# Fitting a nanobody to a cupin barrel

The target was a Cupin 2 conserved barrel domain protein from Aminobacteriaceae: MIICKDRQQKLKKDNPAGGTGSLHCLYAIPKGEGFSGSSFSMIGTMTLEPGASIGAHLHENDEECFVILSGEGLYEENDGTLHKVCAGDVTLTFRGERHGLSNTGKEPLVFIAMIVQ

The starting binder was a nanobody (VHH): QVQLVESGGGLVQAGGSLRLSCTASGYILSITLSAWYRQAPGKERELVAAINSRGGTIYADSVKGRFTISRDNTKNTVSLQMDSLKPEDTAVYYCNAFIRLRGESFNLAFWGQGTQVTVSS

Predicted starting complex, target first:
């Protein structure tokens, strides 16, 4: 199956997970619109604006992956540890874990996000 | 409404120390993430150190072992202790914070005006 870019859903999220600023989502698979029998619950290309953040939040019953494509940011891990992330880095958040992401730079932070259940 | 006020900058000889302070003024509930950035003339702004509300810290490689970030939640203050200063540490230092205001369900980002640090050889 191929989901062409021009059929993907655009959505702007303000203050994602209680963070600041805006997250621009380009969903291949929007939340709650997964295919029958698939574990993929969300796939999208995300752009976090300069100065914006995704607030630290819990993944109770799913797992999330970020693949950083461009820009840099500060990533908060489950234990509160901070890590600088940049292009090529991959983050994993397992069931029962928390994470957050902040773009404190002057350029957009672009990444792929995937959620599996 | 909310302002970040930096202090503690100035001129110091190489090998010396300075302590920067950043105080959030205004009606705030909490500071979730604070950072110090610096920008030297003709260079891009770079992260120096950051600290979150859970005590997690990160440092730029160029300052590890010399600089220490800390926070005082009772005074809404984030401090940067800068030891063993080098001429290459000369820059304008900026405070940045993500702050939750009372009655809000989300954070806002704030920047200080900057404080000059000059390290002479």

The site spanned β-strands and loops of the target. The binder's second complementarity-determining region (CDR2) lay against target strand residues L74, E76 and L82 and the loop from N78 to G80. CDR3 met the target loop carrying N15, G18 and T20, while binder framework residues Y37 and R45 reached target T104 and K106. Residues are numbered sequentially along each chain, not by an antibody scheme.

All structures and binding effects described here were predicted by computation, and none was measured. Each mutant was made from, and compared with, the best design so far, called the template.

## 1. I51Y and F106Q

Binder I51, in CDR2, only grazed target L82, while F106, in CDR3, rested against target N15 and G18. With I51Y and F106Q together, predicted affinity decreased sharply, and the template was kept. The mutant could not be placed reliably on the target. Removing the ring at 106 or crowding CDR2 with tyrosine could each have been responsible.

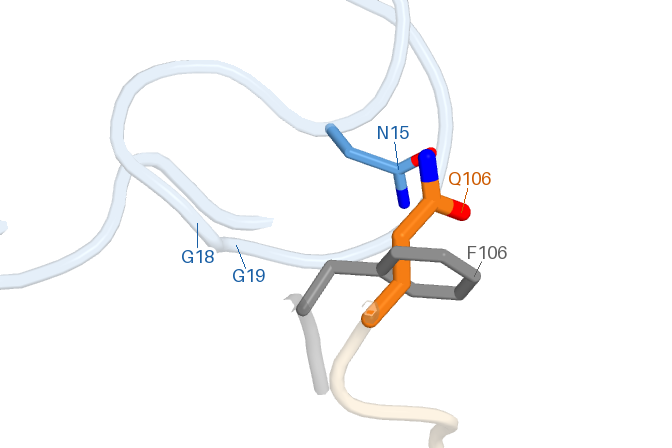
F106Q overlaid on the template's pose, with the old side chain gray, the new one orange, and target N15, G18 and G19 blue. In every panel, a dashed line is a polar contact in that particular model; only those that persist from model to model count as bonds in the text.

## 2. N107I

In CDR3, binder N107 used its backbone to hydrogen-bond with target T20 and the backbone of target G18. N107I came out behind in the prediction. Isoleucine preserved these bonds and added packing against target G19, so the contacts did not explain the loss. A β-branched side chain may have suited the binder's loop less well.

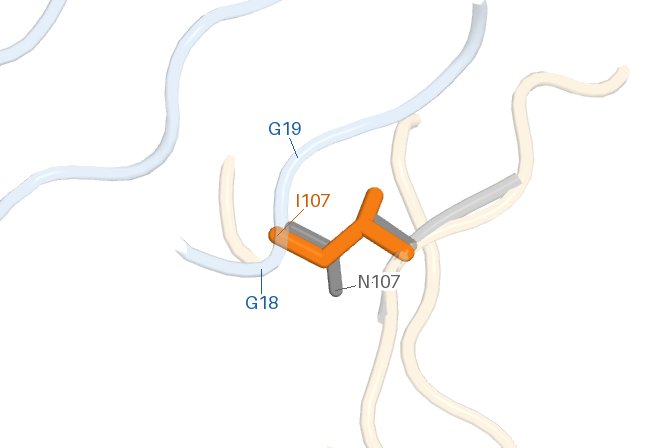
N107I beside target G18 and G19.

## 3. L33F

Binder L33, in CDR1, lay just within reach of target L74, L82 and S102. Predicted affinity increased with L33F, and this mutant became the template. Phenylalanine settled against target L74, suggesting that its ring covered a hydrophobic patch that leucine had been too small to engage.

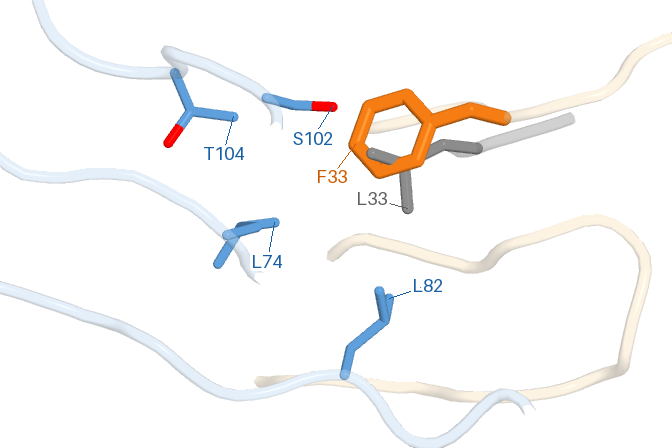
L33F among target L74, L82, S102 and T104.

## 4. N52S

Binder N52, in CDR2, hydrogen-bonded to target E76 and the backbone of G80, and leaned on target L82. With N52S, the modelled interface deteriorated greatly. Serine retained the G80 and L82 contacts but lost the bond to E76. Its shorter side chain probably could not bridge the carboxylate and the backbone as the amide had.

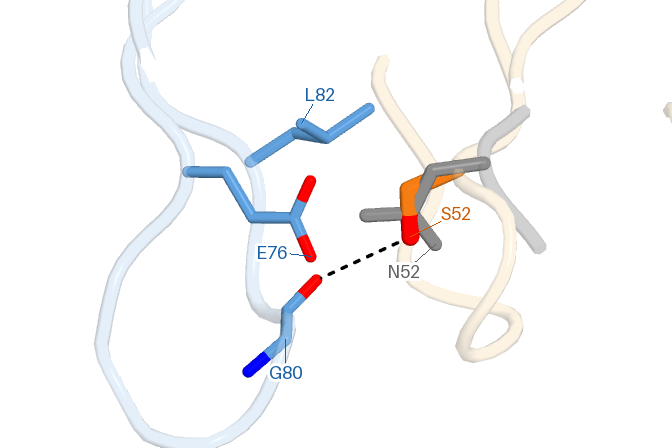
N52S with target E76, G80 and L82.

## 5. G56S

G56S added a small polar side chain in CDR2, where the binder's glycine had only brushed target G80 and L82. Predicted affinity was essentially unchanged, and the template kept glycine. Serine contacted target T81 and hydrogen-bonded to the L82 backbone, but binder R100 lost its bond to the backbone of target G18. The gains and the loss may have cancelled.

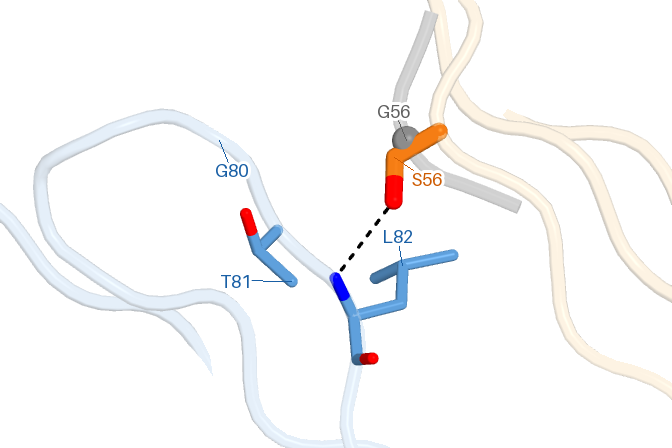
G56S next to target G80, T81 and L82.

## 6. N107S

In the current template, binder N107 shared a backbone-to-backbone hydrogen bond with target G18. Predicted affinity decreased with N107S. Serine kept that bond, and its backbone also bonded to target N15. Elsewhere, binder F33 gained contact with target T104 and the backbone of binder A109 bonded to target T20, while binder R100 let go of target G18. That loss may have outweighed the additions, although a loop preference for asparagine would also account for N107I.

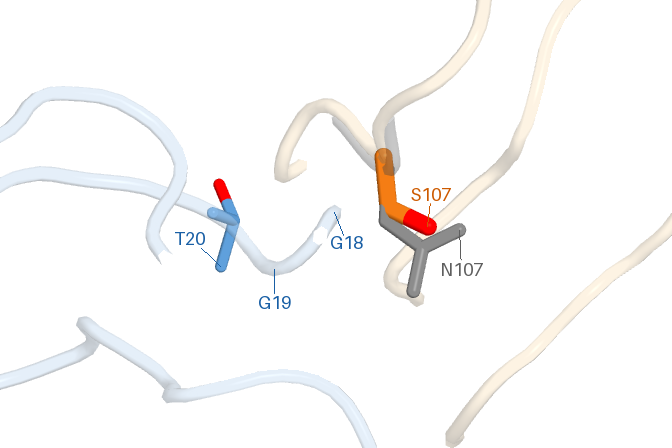
N107S alongside target G18, G19 and T20.

## 7. R100I and S105G

Both substitutions fell in CDR3, where binder R100 hydrogen-bonded to the backbone of target G18 and S105 skimmed the same residue. The mutant carrying R100I and S105G came out far behind in the prediction. Neither new residue held a steady contact. Binder F106 came away from target N15 and G18, and binder N107 exchanged its backbone pairing with G18 for a different bond to that backbone and packing against target T20. The loop apparently rearranged, whether through losing the arginine, gaining a flexible glycine, or both.

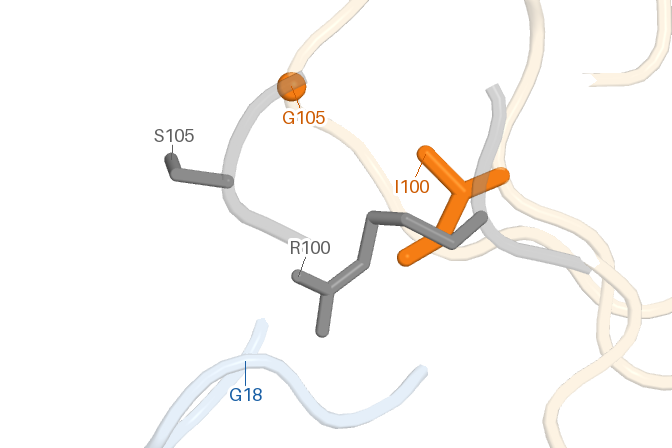
R100I and S105G near target G18.

## 8. F98Y

Binder F98, in CDR3, lay against target T20 and S53. When F98Y added a hydroxyl to the ring, the modelled interface deteriorated. Tyrosine kept only the T20 contact, although binder Y37 gained a hydrogen bond to the backbone of target T104. The longer side chain may have been hard to accommodate here.

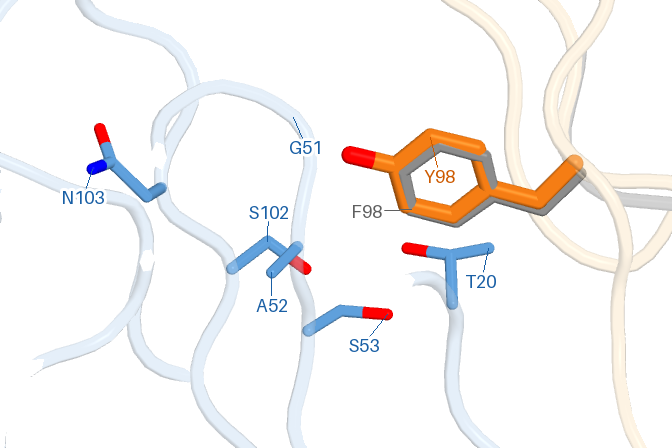
F98Y with target T20, G51, A52, S53, S102 and N103.

## 9. G56D

G56D placed a carboxylate at the CDR2 glycine that lightly touched target G80 and L82. Predicted affinity decreased steeply, and no dependable binding pose emerged. Since serine had been tolerated, simply having a side chain was unlikely to be the problem. Aspartate may have been too large, or repelled by a target region that included E76 and D79.

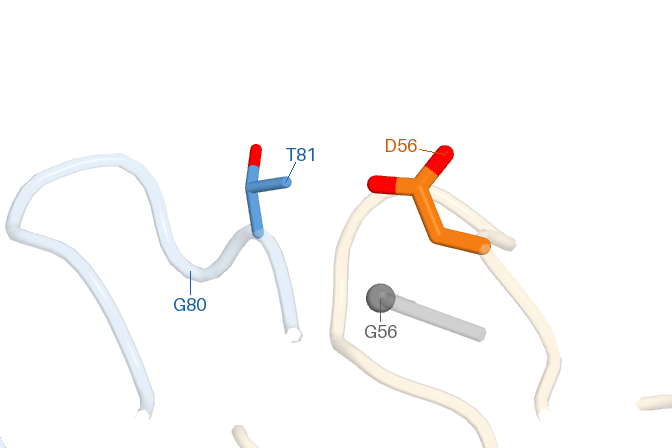
G56D beside target G80 and T81.

## 10. F33D

The ring of binder F33 rested on target L74. F33D came out far behind in the prediction, with no trustworthy pose from which to read contacts. A likely reason was that aspartate removed the hydrophobic packing and presented a charge to a nonpolar patch, where shedding water would be costly.

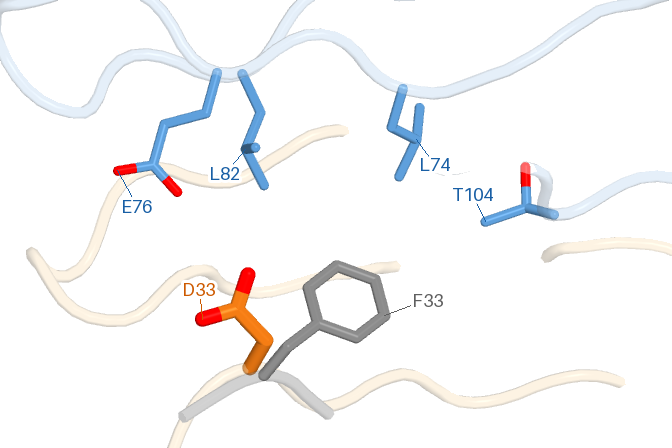
F33D overlaid on the template's pose, with target L74, E76, L82 and T104.

## 11. R54H

Binder R54, in CDR2, hydrogen-bonded to the backbone of target N78 and lay along D79 and G80, despite the nearby positive charge of target R98. R54H brought a large decrease in predicted affinity, and the binder's placement became uncertain. Histidine, shorter and mostly neutral, probably could not reproduce arginine's reach or its attraction to this acidic stretch.

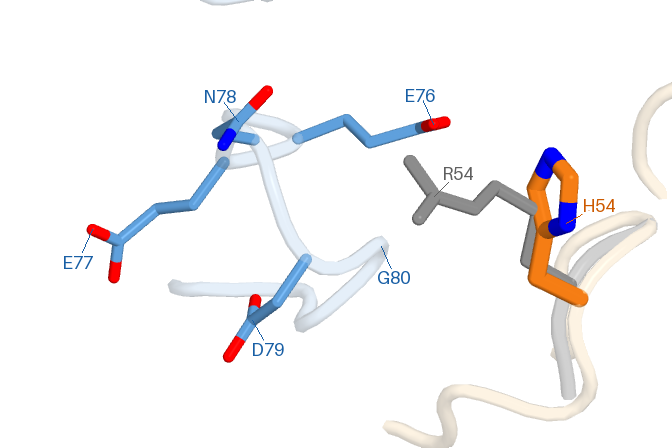
R54H superimposed on the template's pose, with target E76, E77, N78, D79 and G80.

## 12. F33W and S105T

F33W enlarged the binder ring that met target L74, and S105T added a methyl group to a CDR3 residue in marginal contact with target G18. The modelled interface deteriorated severely, leaving no reliable pose. Tryptophan may have overfilled the space that suited phenylalanine, but an effect of threonine on CDR3 could not be excluded.

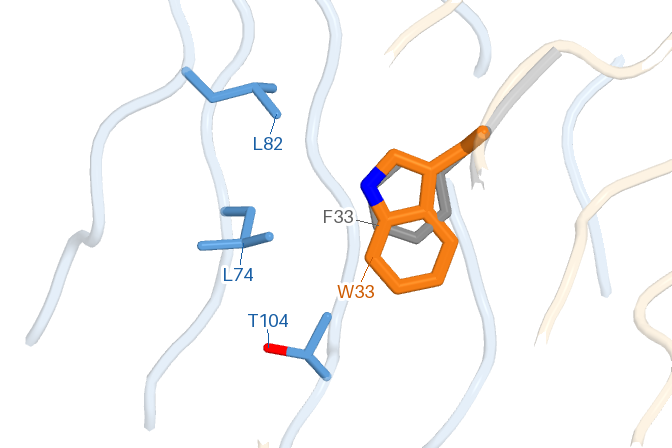
F33W laid onto the template's pose, with target L74, L82 and T104.

## 13. F106W

Binder F106 sat against target N15 and G18. With F106W alone, predicted affinity decreased greatly, and the complex could not be modelled with confidence. Aromatic character was evidently not enough; the broader indole may have fitted poorly against this target loop.

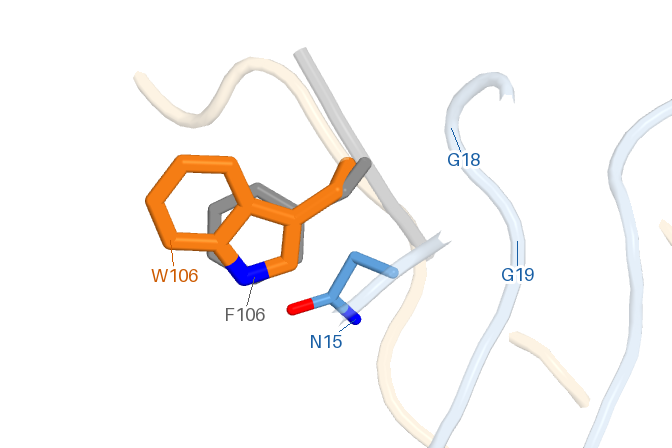
F106W near target N15, G18 and G19.

## 14. T57V

Binder T57, in CDR2, made only glancing contact with target L82. T57V came out about level in the prediction and was not carried forward. Valine touched L82 just as lightly, and binder framework residue E44 picked up a contact with target K106. The threonine hydroxyl seemed to matter little at this peripheral position.

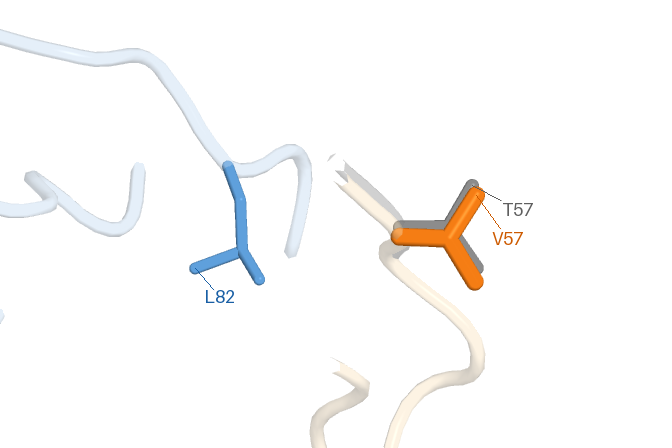
T57V next to target L82.

## 15. A109L

Binder A109, late in CDR3, packed against target T20. The modelled interface improved with A109L, which joined L33F in the template. Leucine kept T20 and extended to target G51, while binder F33 and Y37 gained packing against target T104. The added nonpolar contact probably outweighed any repulsion from binder R45, now close to the like charge of target K106.

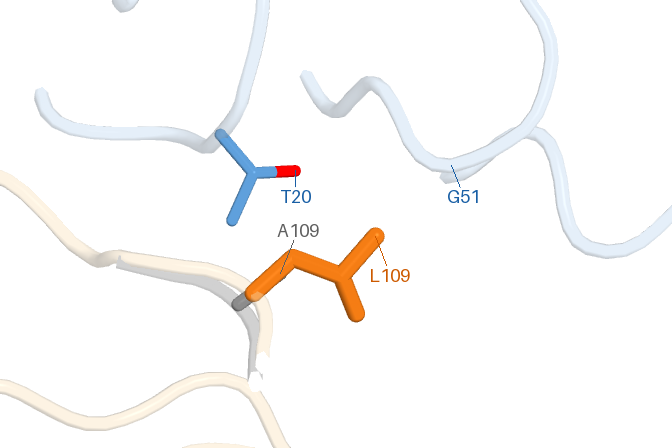
A109L with target T20 and G51.

## 16. I58V and L109R

Binder I58, in CDR2, lay across target L74, L82, H83 and K84, and binder L109 covered target T20 and G51. Combining I58V with L109R decreased predicted affinity sharply. Valine reached only L74 and K84, and arginine only G51. Binder F33 and Y37 also lost their packing with target T104, as did binder F98 with target S102. Packing thus thinned in both regions, and the cost could not be divided between trimming one side chain and charging the other.

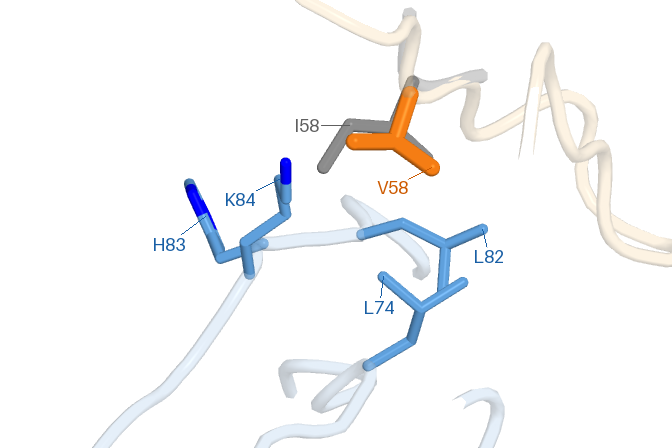
I58V among target L74, L82, H83 and K84.

## 17. F98H and F106Y

In this template, binder F98 contacted target T20, S53 and S102, and binder F106 contacted target N15 and G18. The mutant with F98H and F106Y came out ahead in the prediction and became the template. Histidine touched only T20, while tyrosine retained N15 and G18, so the contacts offered no clear explanation. More polar rings may have suited these polar surroundings, but neither substitution was tested alone.

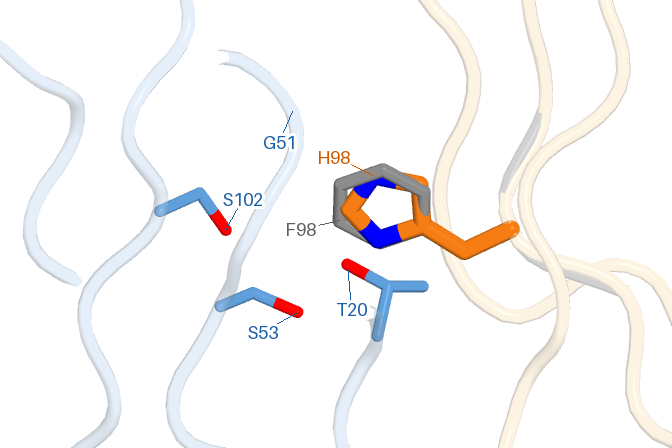
F98H with target T20, G51, S53 and S102.

## 18. Y106N

Y106N replaced the binder ring lying on target N15 and G18 with a short amide. Predicted affinity decreased. Asparagine kept N15 but lost G18, and binder R100 no longer bonded to the G18 backbone. Glycine leaves its backbone exposed, and a flat ring probably covered that surface better.

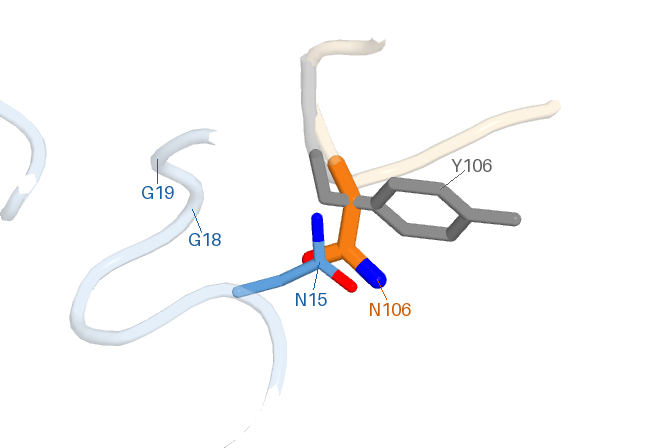
Y106N beside target N15, G18 and G19.

## 19. Y106R

Y106R put a long, charged side chain where the binder's tyrosine had met target N15 and G18. The modelled interface deteriorated markedly. Like asparagine, arginine contacted only N15, and the bond from binder R100 to target G18 disappeared. The contacts did not explain why this penalty was larger; charge or flexibility may have contributed.

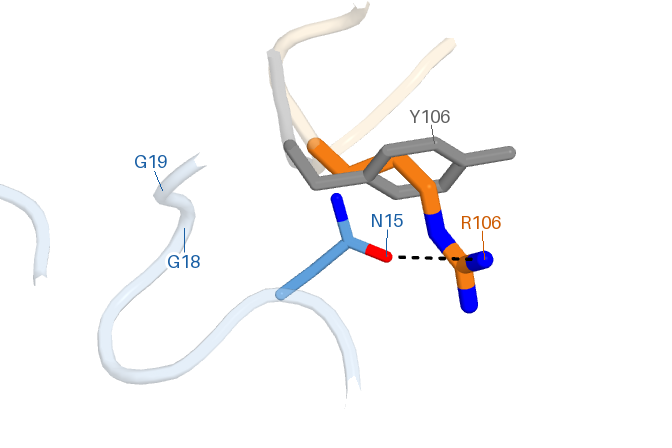
Y106R near target N15, G18 and G19.

## The resulting design and the target's preferences

The best design was mutant 17, which carried L33F, F98H, F106Y and A109L. It came out far ahead of the starting nanobody in the prediction, and its interface was modelled with confidence.

Its sequence was: QVQLVESGGGLVQAGGSLRLSCTASGYILSITFSAWYRQAPGKERELVAAINSRGGTIYADSVKGRFTISRDNTKNTVSLQMDSLKPEDTAVYYCNAHIRLRGESYNLLFWGQGTQVTVSS

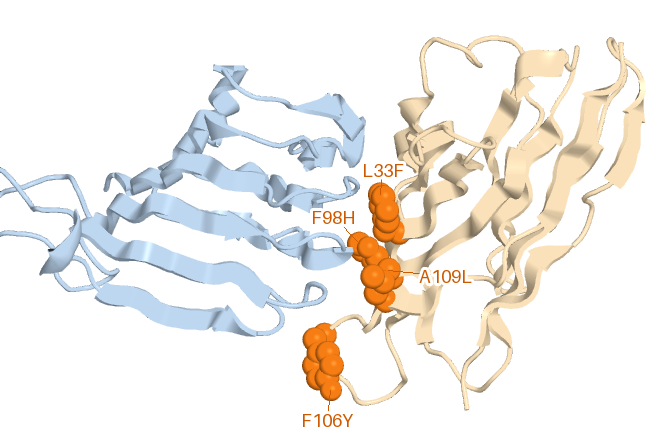
The whole final complex, with the target pale blue, the binder pale orange, and side chains that differ from the start as orange spheres.

Over the target's strands, the predictions favored hydrophobic side chains of matched size: phenylalanine at binder position 33, against target L74 and T104, and leucine at binder 109, reaching from target T20 to G51. Binder I58 spanned target L74 and L82 to K84, though it was never varied alone. Framework residues Y37, R45 and L47 added contacts with target T104, K106 and L74, respectively.

At the target's acidic stretch from E76 to G80, the predictions favored hydrogen-bond donors with enough reach, namely binder N52 and R54. At the target loop around G18, they favored a CDR3 that retained R100 and N107 and offered a six-membered aromatic ring at 106, with the best result from Y106 paired with H98.

The changes to avoid in the binder, by the same predictions, were aspartate at 33 or 56, shorter side chains at 52 or 54, tyrosine at 98, and tryptophan, asparagine or arginine at 106. Tryptophan at 33 and arginine at 109 were suspect, but appeared only alongside other substitutions. Extra contacts alone did not guarantee higher predicted affinity, so each substitution had to be judged across the whole interface.